The target is spermine/spermidine acetyltransferase from Fusobacterium: MSESNQVITLREINEDNYDECIKLEVNEEQSAFVASNIYSIAQAYIYRETVKLFGIYAEEMLIGFVMLNMEKDKDEYWICRFMIDRNYQKRGYGKKAMKEIIDFFRKEKIRKINLSFEPENILAMKLYSACGFKETGEMDEDGEIIMEMRI

The starting design is a minibinder of 72 residues: SEEERAEARVEAVIERLGGENGELYRELFDALPEKELRREGRFLKSLTEEQLDEFPEVLRVLGEAYRAIRAQ

Structure prediction before any mutation:
């Protein structure tokens, strides 16, 4: 299959794939991302009642992961971390993965999704805008721009 | 500062872990970017005592994977 026609799926992280997930990297500073990925996996396990962590697959290839916070009691739903490995960037995988994540929320009957990103990340801004997210005008505690999408 | 408070919370976890597990946690902590340090501090603050007792074992399992990756 060509890359443009590959099926994108979300799969739970478990004992069979977590070490591959740990190795995913956004840029060439691999050690920093390994530590960050480890903390994401640990946090998802501790908060497993509300946090979901999925590997993003193109066919059988692990290409990224996404961390979701789904606090039903507060009606708050966040994409907390979304990354595509640097070796798979700029191939349209980001947009396809976002479509699958949005569809996951739709199947869960969720009406509004939030996310944030660093102001310097112009590519993220363009991607999220193209997917239908809009700025709220607010920033989070770390100075990240907050966007929302009504679905 | 938030960084100093975050470091204090991390140091408390390191002491609670002790031994090789504490050393591993410090190694992971030292690898984090500054923004991640603040997140870790807030995360640790948010844990119940039961969750804080569970967290070291989760990190131990993940730390063994980290060591294996480094050995490659």

The site is largely helical. The target's I38, Y39, A42, I46 and Y47 offer nonpolar and aromatic surface, while its loops present the acidic E118, D140, E141, D142 and E144. The binder meets the site with helices 2, 3 and 4 and the loops between them.

All structures and effects on binding described here are computed predictions, not measurements. Each round edits the baseline, the best design so far, and is compared with it.

What does R39I do in binder helix 3?

The design ranks far worse, and the baseline is unchanged. R39 forms salt bridges with the target's D142 and E144, whereas the I39 variant cannot be placed on the target with confidence. A short, uncharged side chain probably leaves these acidic residues without a partner they need.

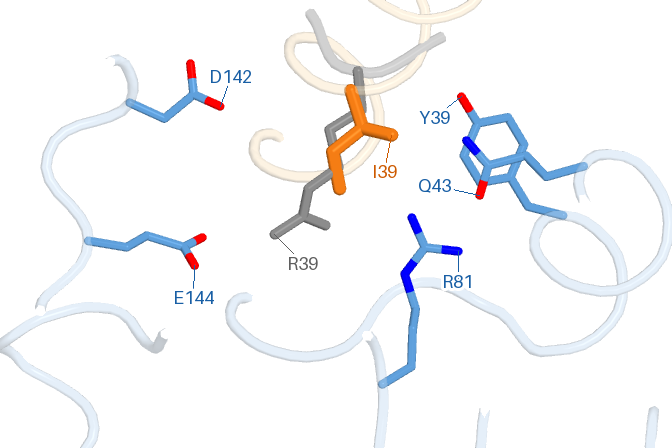
Binder edit R39I beside target Y39, Q43, R81, D142 and E144, with the old side chain gray, the new one orange and target residues blue. These views use one predicted model apiece and draw its polar contacts as dashes; only those that persist from model to model count as bonds in the text.

How does F55Y fare in helix 4?

It ranks better and becomes the baseline. F55 rests against the target's Y39 and I46, and Y55 against A42 and I46. Elsewhere, binder F29 gains a backbone hydrogen bond to target Y39 and binder R39 a salt bridge to D140, while binder P33 leaves target A32. Tyrosine keeps the aromatic ring, but its hydroxyl has no evident partner on the target, so the benefit may come from a small shift in the whole fit.

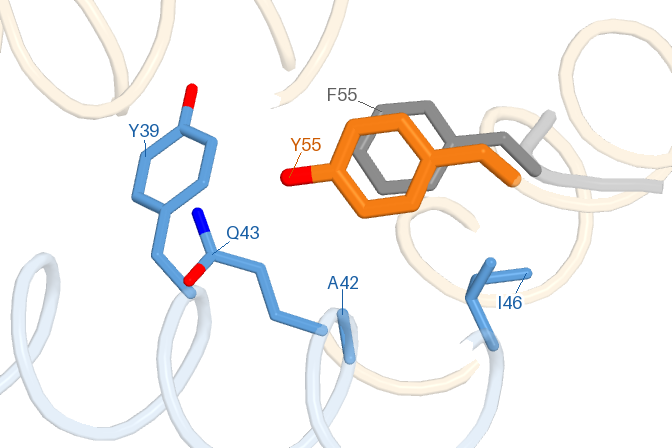
Binder edit F55Y with target Y39, A42, Q43 and I46.

What follows from E40T in helix 3?

The variant ranks far lower and is dropped. In the baseline, E40 lies against the target's Y39 and hydrogen bonds to Q43. With threonine, no reliable complex is predicted. Its short, branched side chain may be unable to span the same gap, and it is also less suited to a helix.

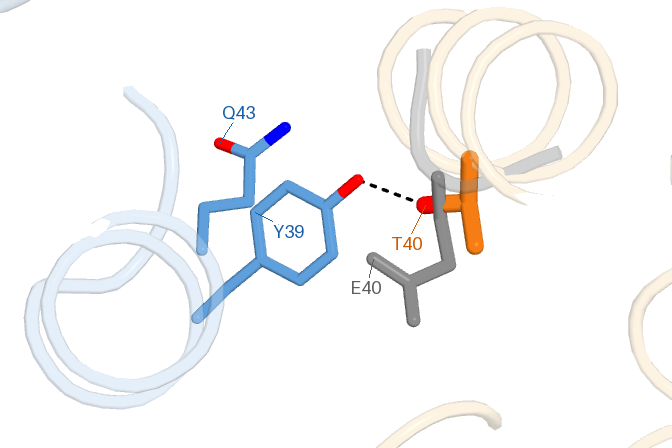
Binder edit E40T near target Y39 and Q43.

What happens with L32Q/L59M?

The pair ranks higher, and both edits are carried forward. In the loop after helix 2, L32 touches the target's A35 and Y39, while Q32 instead meets A32 and hydrogen bonds to its backbone. In helix 4, the flexible M59 contacts target I38 and A42, where leucine contacts Y39 and A42.

Nearby, binder E40 moves its hydrogen bond from target Q43 to Y39, and binder Q51 gains one to the backbone of target I46. The F29 hydrogen bond and R39 salt bridge that came with F55Y disappear. Neither edit can be credited alone.

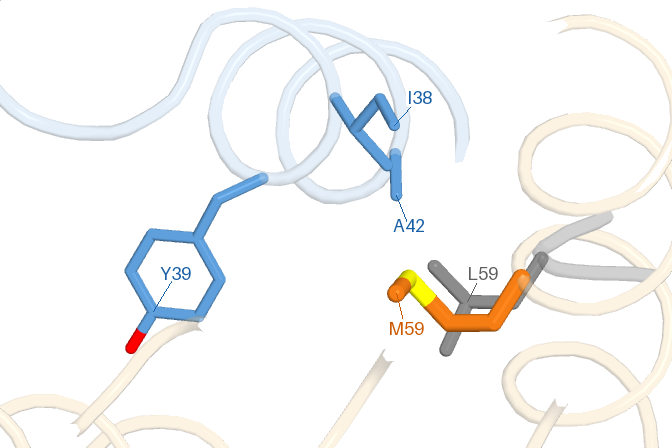
Binder edit L59M with target I38, Y39 and A42.

Where does L28F/S46A/A65E leave the design?

It ranks much lower, so none of these edits is kept. In helix 2, F28 touches the target's A35 and I38 in place of leucine's contact with Y39. In helix 3, A46 lacks the hydroxyl that bonds serine to target Y47. In helix 4, A65 only grazes target Y18 and I22, while E65 hydrogen bonds to Y18 but sits near the negatively charged D19. The bulkier ring, the missing hydrogen bond or charge repulsion could each contribute.

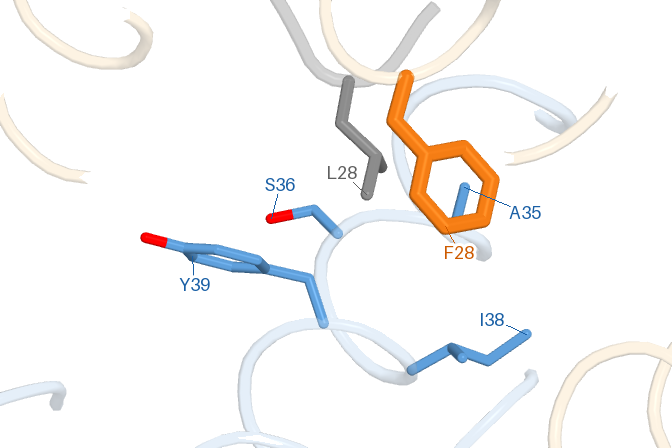
Binder edit L28F among target A35, S36, I38 and Y39.

And what of A31M/P56A/A65E?

This combination ranks better and is the new baseline. In helix 2, A31 has no lasting contact, but M31 reaches the target's S31 and A35. Binder position 56 makes no steady contact either way, although replacing proline may stabilize helix 4. E65 lies against target D19 and I22, despite sharing the charge of D19. Binder Y25, F29 and Q32 all pick up contacts with target Y39, while binder E40 and Q51 lose their recently gained hydrogen bonds.

A65E therefore appears in both a higher and a lower ranking variant. It is tolerated here, but its own contribution is unknown.

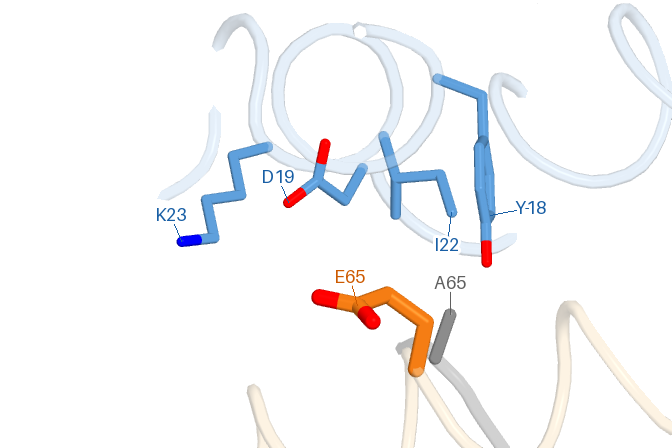
Binder edit A65E with target Y18, D19, I22 and K23.

How does helix 3 respond to R39L/R42F?

The result ranks far worse, and the baseline stands. R39 pairs with the target's D140, D142 and E144, and R42 with E141 and D142. L39 merely brushes D142, and F42 finds no steady partner. As with R39I, the likely problem is that nonpolar side chains cannot balance a cluster of carboxylates, though the effect of R42F is not isolated.

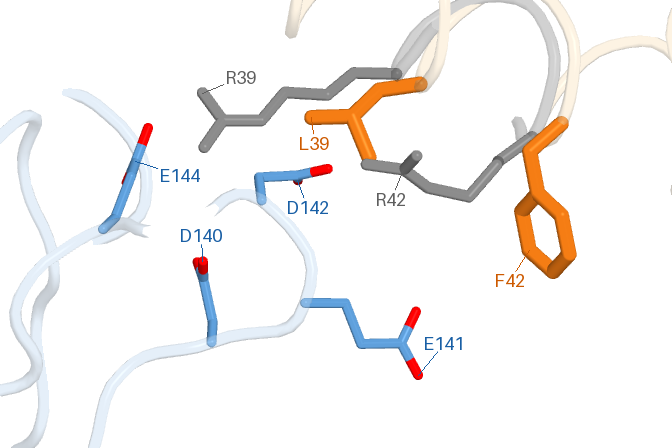
Binder edits R39L/R42F beside target D140, E141, D142 and E144.

What is the effect of E54R in helix 4?

It ranks lower and is not adopted. E54 rests on the target's Y45 and I46 and forms a salt bridge with R48. R54 gives up those contacts and puts a positive charge near R48. This single edit suggests that this part of the site, unlike the acidic loop, prefers a negative partner.

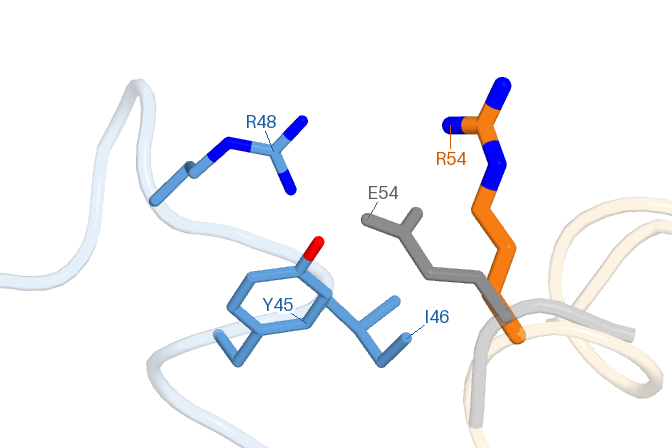
Binder edit E54R with target Y45, I46 and R48.

How does F43N/E65K compare?

It ranks far below the baseline and is discarded. F43, in helix 3, covers the target's Q43, I46 and Y47, a surface that a small, polar asparagine would probably fill poorly. K65 might be expected to suit target D19 better than glutamate does. However, the variant has no dependable predicted placement, so neither idea can be checked against new contacts.

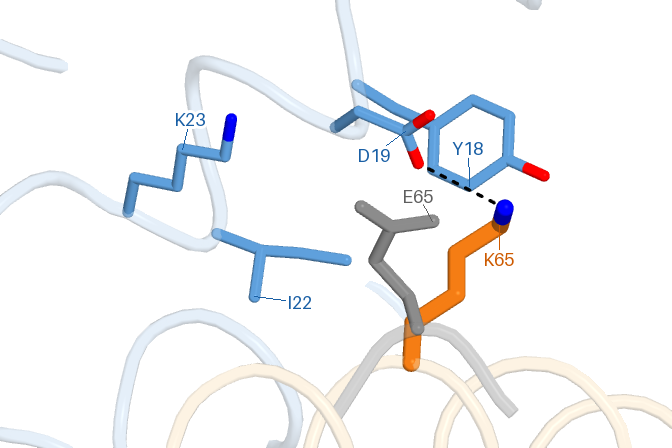
Binder edit E65K near target Y18, D19, I22 and K23.

What comes of F43H/Q51N/E54Q?

This round ranks far worse, leaving the baseline in place. The predicted complex is too uncertain to interpret, so only the old contacts offer clues. Histidine is smaller and more polar than F43, asparagine shortens the helix 4 side chain that touches target I46, and Q54 lacks the charge that pairs with target R48. All the replaced residues contact I46, so the edits may together loosen that patch.

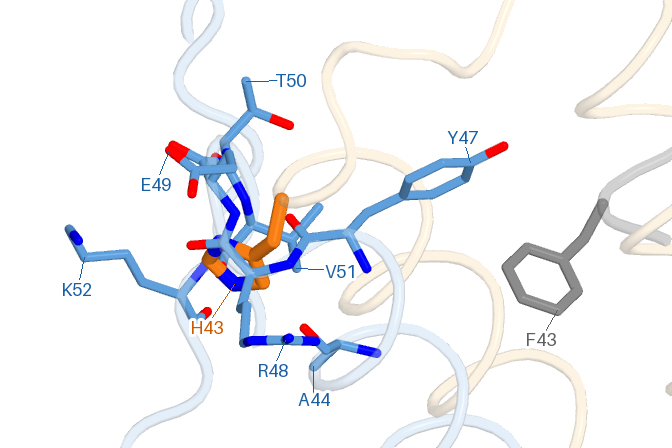
Binder edit F43H, with the variant laid onto the earlier design's pose, near target A44, Y47, R48, E49, T50, V51 and K52.

What does E36V/R39K/Q51E change?

The design ranks worse, and the edits are set aside. In helix 3, V36 loses glutamate's salt bridge to the target's R81. K39 keeps the bridge to target E144 and still touches D142, but no longer forms bridges with D140 or D142. E51 scarcely reaches target I46. Lysine may be an incomplete substitute for arginine, whose broad charged group can engage several acids, but the other edits could also explain the decline.

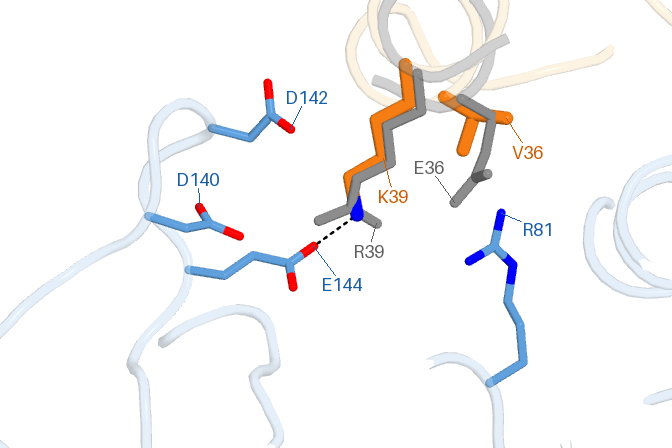
Binder edits E36V/R39K with target R81, D140, D142 and E144.

How does Q32E/F43W turn out?

It ranks much worse and is not carried forward. E32 keeps glutamine's contact with the target's Y39 and adds a hydrogen bond to the backbone of S36. W43 retains phenylalanine's partners and adds a hydrogen bond to target Y47. Meanwhile, binder E40 loses its bond to target Q43, and binder Y66 leaves target I38. The larger ring might disturb the fit, but these contacts do not readily explain so large a fall.

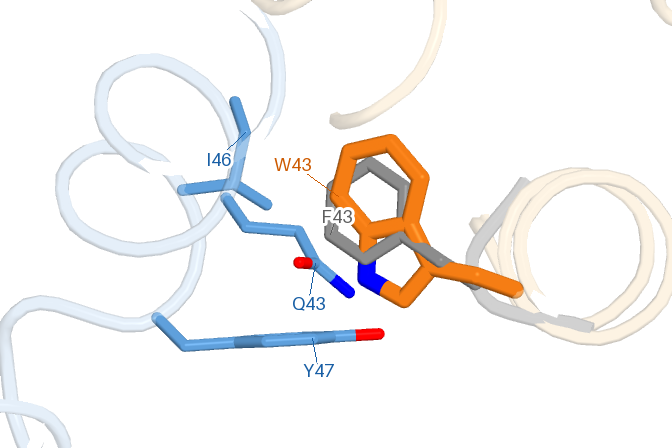
Binder edit F43W beside target Q43, I46 and Y47.

What about R39T/L47I/Q51W?

The variant ranks far lower, so the baseline holds. Before the edits, R39 pairs with the target's acidic loop, the loop residue L47 touches target Y47, and Q51 touches target I46. Afterward, the binder has no trustworthy predicted position. Losing the charge at 39 is a plausible cause given R39I, although the altered branching at 47 and the bulk at 51 may add to it.

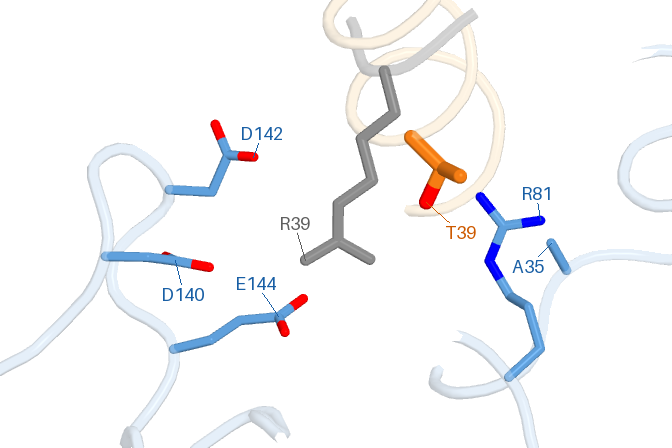
Binder edit R39T with target A35, R81, D140, D142 and E144.

Where does L28M/M31A/Q32L rank?

It ranks higher and takes over as the baseline. Binder positions 31 and 32 return to their starting residues. L32 lies across the target's A35, S36 and Y39, where glutamine touches only Y39. A31 keeps target S31 but loses A35, and M28 only skims the A35 and I38 surface that L28 rests on.

Binder E36 trades its salt bridge with target R81 for a hydrogen bond to S36, and binder I69 moves from target I22 to Q30 and V34. Leucine may fit better beside these changed neighbors, but the earlier gain with L32Q/L59M argues against a simple rule for position 32.

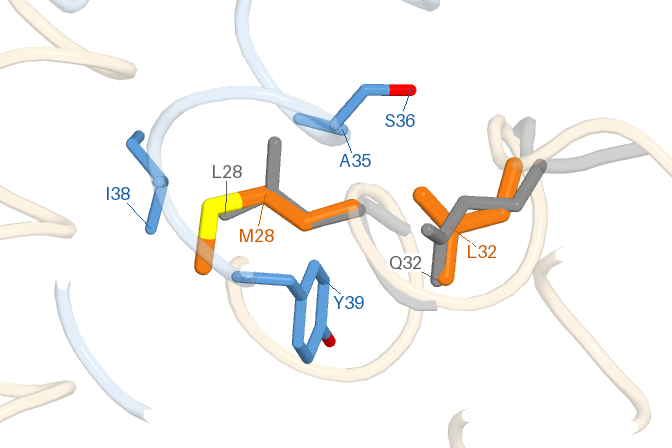
Binder edits L28M/Q32L among target A35, S36, I38 and Y39.

What results from A31N/F43H/L62E?

The design ranks far worse and is dropped. No convincing complex is predicted. In the baseline, L62 in helix 4 sits among the target's Y18, I38, I41 and A42, a nonpolar setting where burying glutamate should be costly. F43H again alters the ring that meets target Q43, I46 and Y47, and N31 replaces a small residue beside target S31. Their separate effects cannot be told apart.

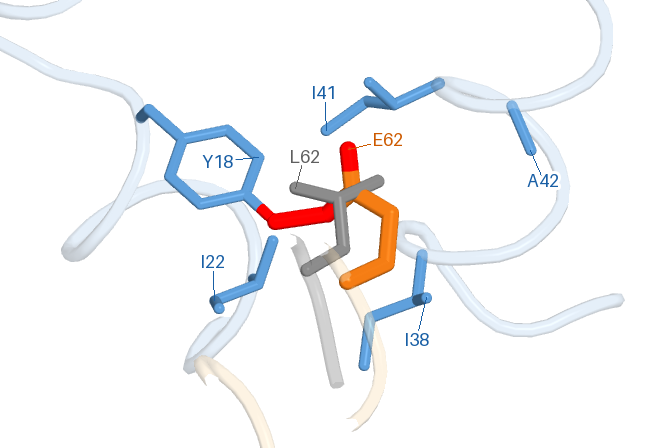
Binder edit L62E with target Y18, I22, I38, I41 and A42.

How does A31F/R42K/Q51E fare?

It ranks lower, and the baseline is retained. F31 touches the target's S31 just as alanine does, gaining no new partner for its size. K42 preserves the salt bridges to target E141 and D142 but loses arginine's close packing against E141. E51 again makes only faint contact with target I46, and binder F29 loses its backbone hydrogen bond to target Y39. Several modest losses may be adding up.

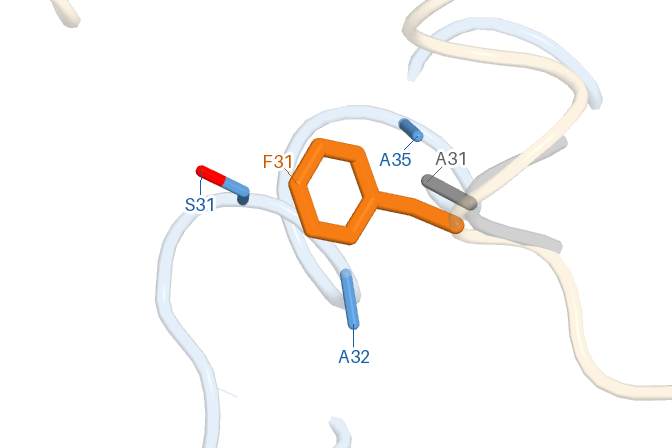
Binder edit A31F near target S31, A32 and A35.

What does L32F do in the loop after helix 2?

It ranks far worse and is not kept. L32 contacts the target's A35, S36 and Y39, while F32 retains only A35. Binder A31, E36 and I69 also lose their respective contacts with target S31, S36 and Q30, although binder M59 gains target A42. Since both side chains are nonpolar, shape is the likely issue: the rigid ring seems not to settle where leucine does.

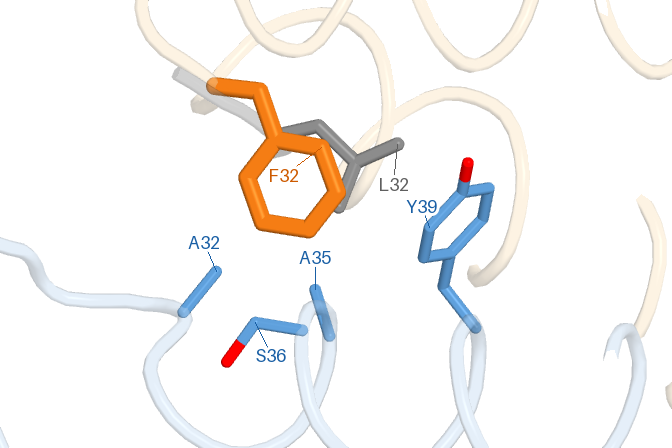
Binder edit L32F with target A32, A35, S36 and Y39.

Which design ranks highest overall?

It is the baseline established by L28M/M31A/Q32L. Its net edits are L28M/F55Y/P56A/L59M/A65E, it ranks far better than the start, and its interface is predicted with confidence.

Its sequence is: SEEERAEARVEAVIERLGGENGELYREMFDALPEKELRREGRFLKSLTEEQLDEYAEVMRVLGEEYRAIRAQ

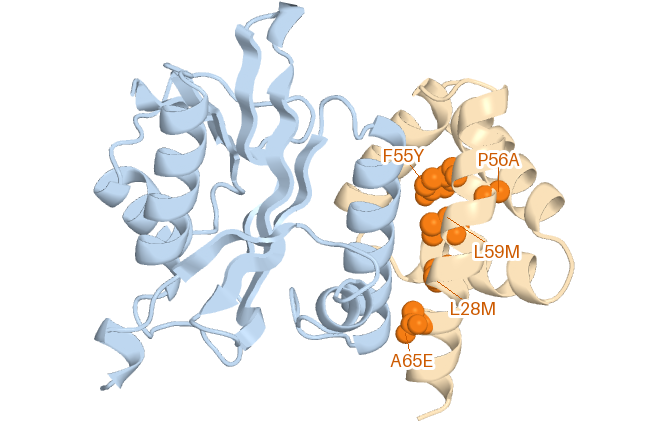
The whole final complex, with the target pale blue, the binder pale orange and side chains that differ from the start as orange spheres.

What does this target want from a binder?

The predictions favor positive charge on binder helix 3, where K35, R38, R39 and R42 face the target's E118 and its acidic loop from D140 to E144. Arginine at 39 has the clearest support. They also favor glutamate at binder position 40, against target Y39 and Q43, and at 54, opposite target R48.

Across the target's helical surface, the favored design uses fitted aromatic and nonpolar side chains. Binder F43 covers target Q43, I46 and Y47, with binder S46 and L47 also meeting Y47. Binder Y55, preferred over phenylalanine, joins V58, M59, L62 and Y66 along the surface around target I38 and A42. Binder L32 spans target A35, S36 and Y39, though glutamine serves there in another context.

Single edits predict that binding suffers with isoleucine at binder position 39, threonine at 40, arginine at 54 or phenylalanine at 32. With less certainty, because the edits come in groups, the predictions also discourage replacing the binder's F43, R42 or Q51, or placing a charge at 62.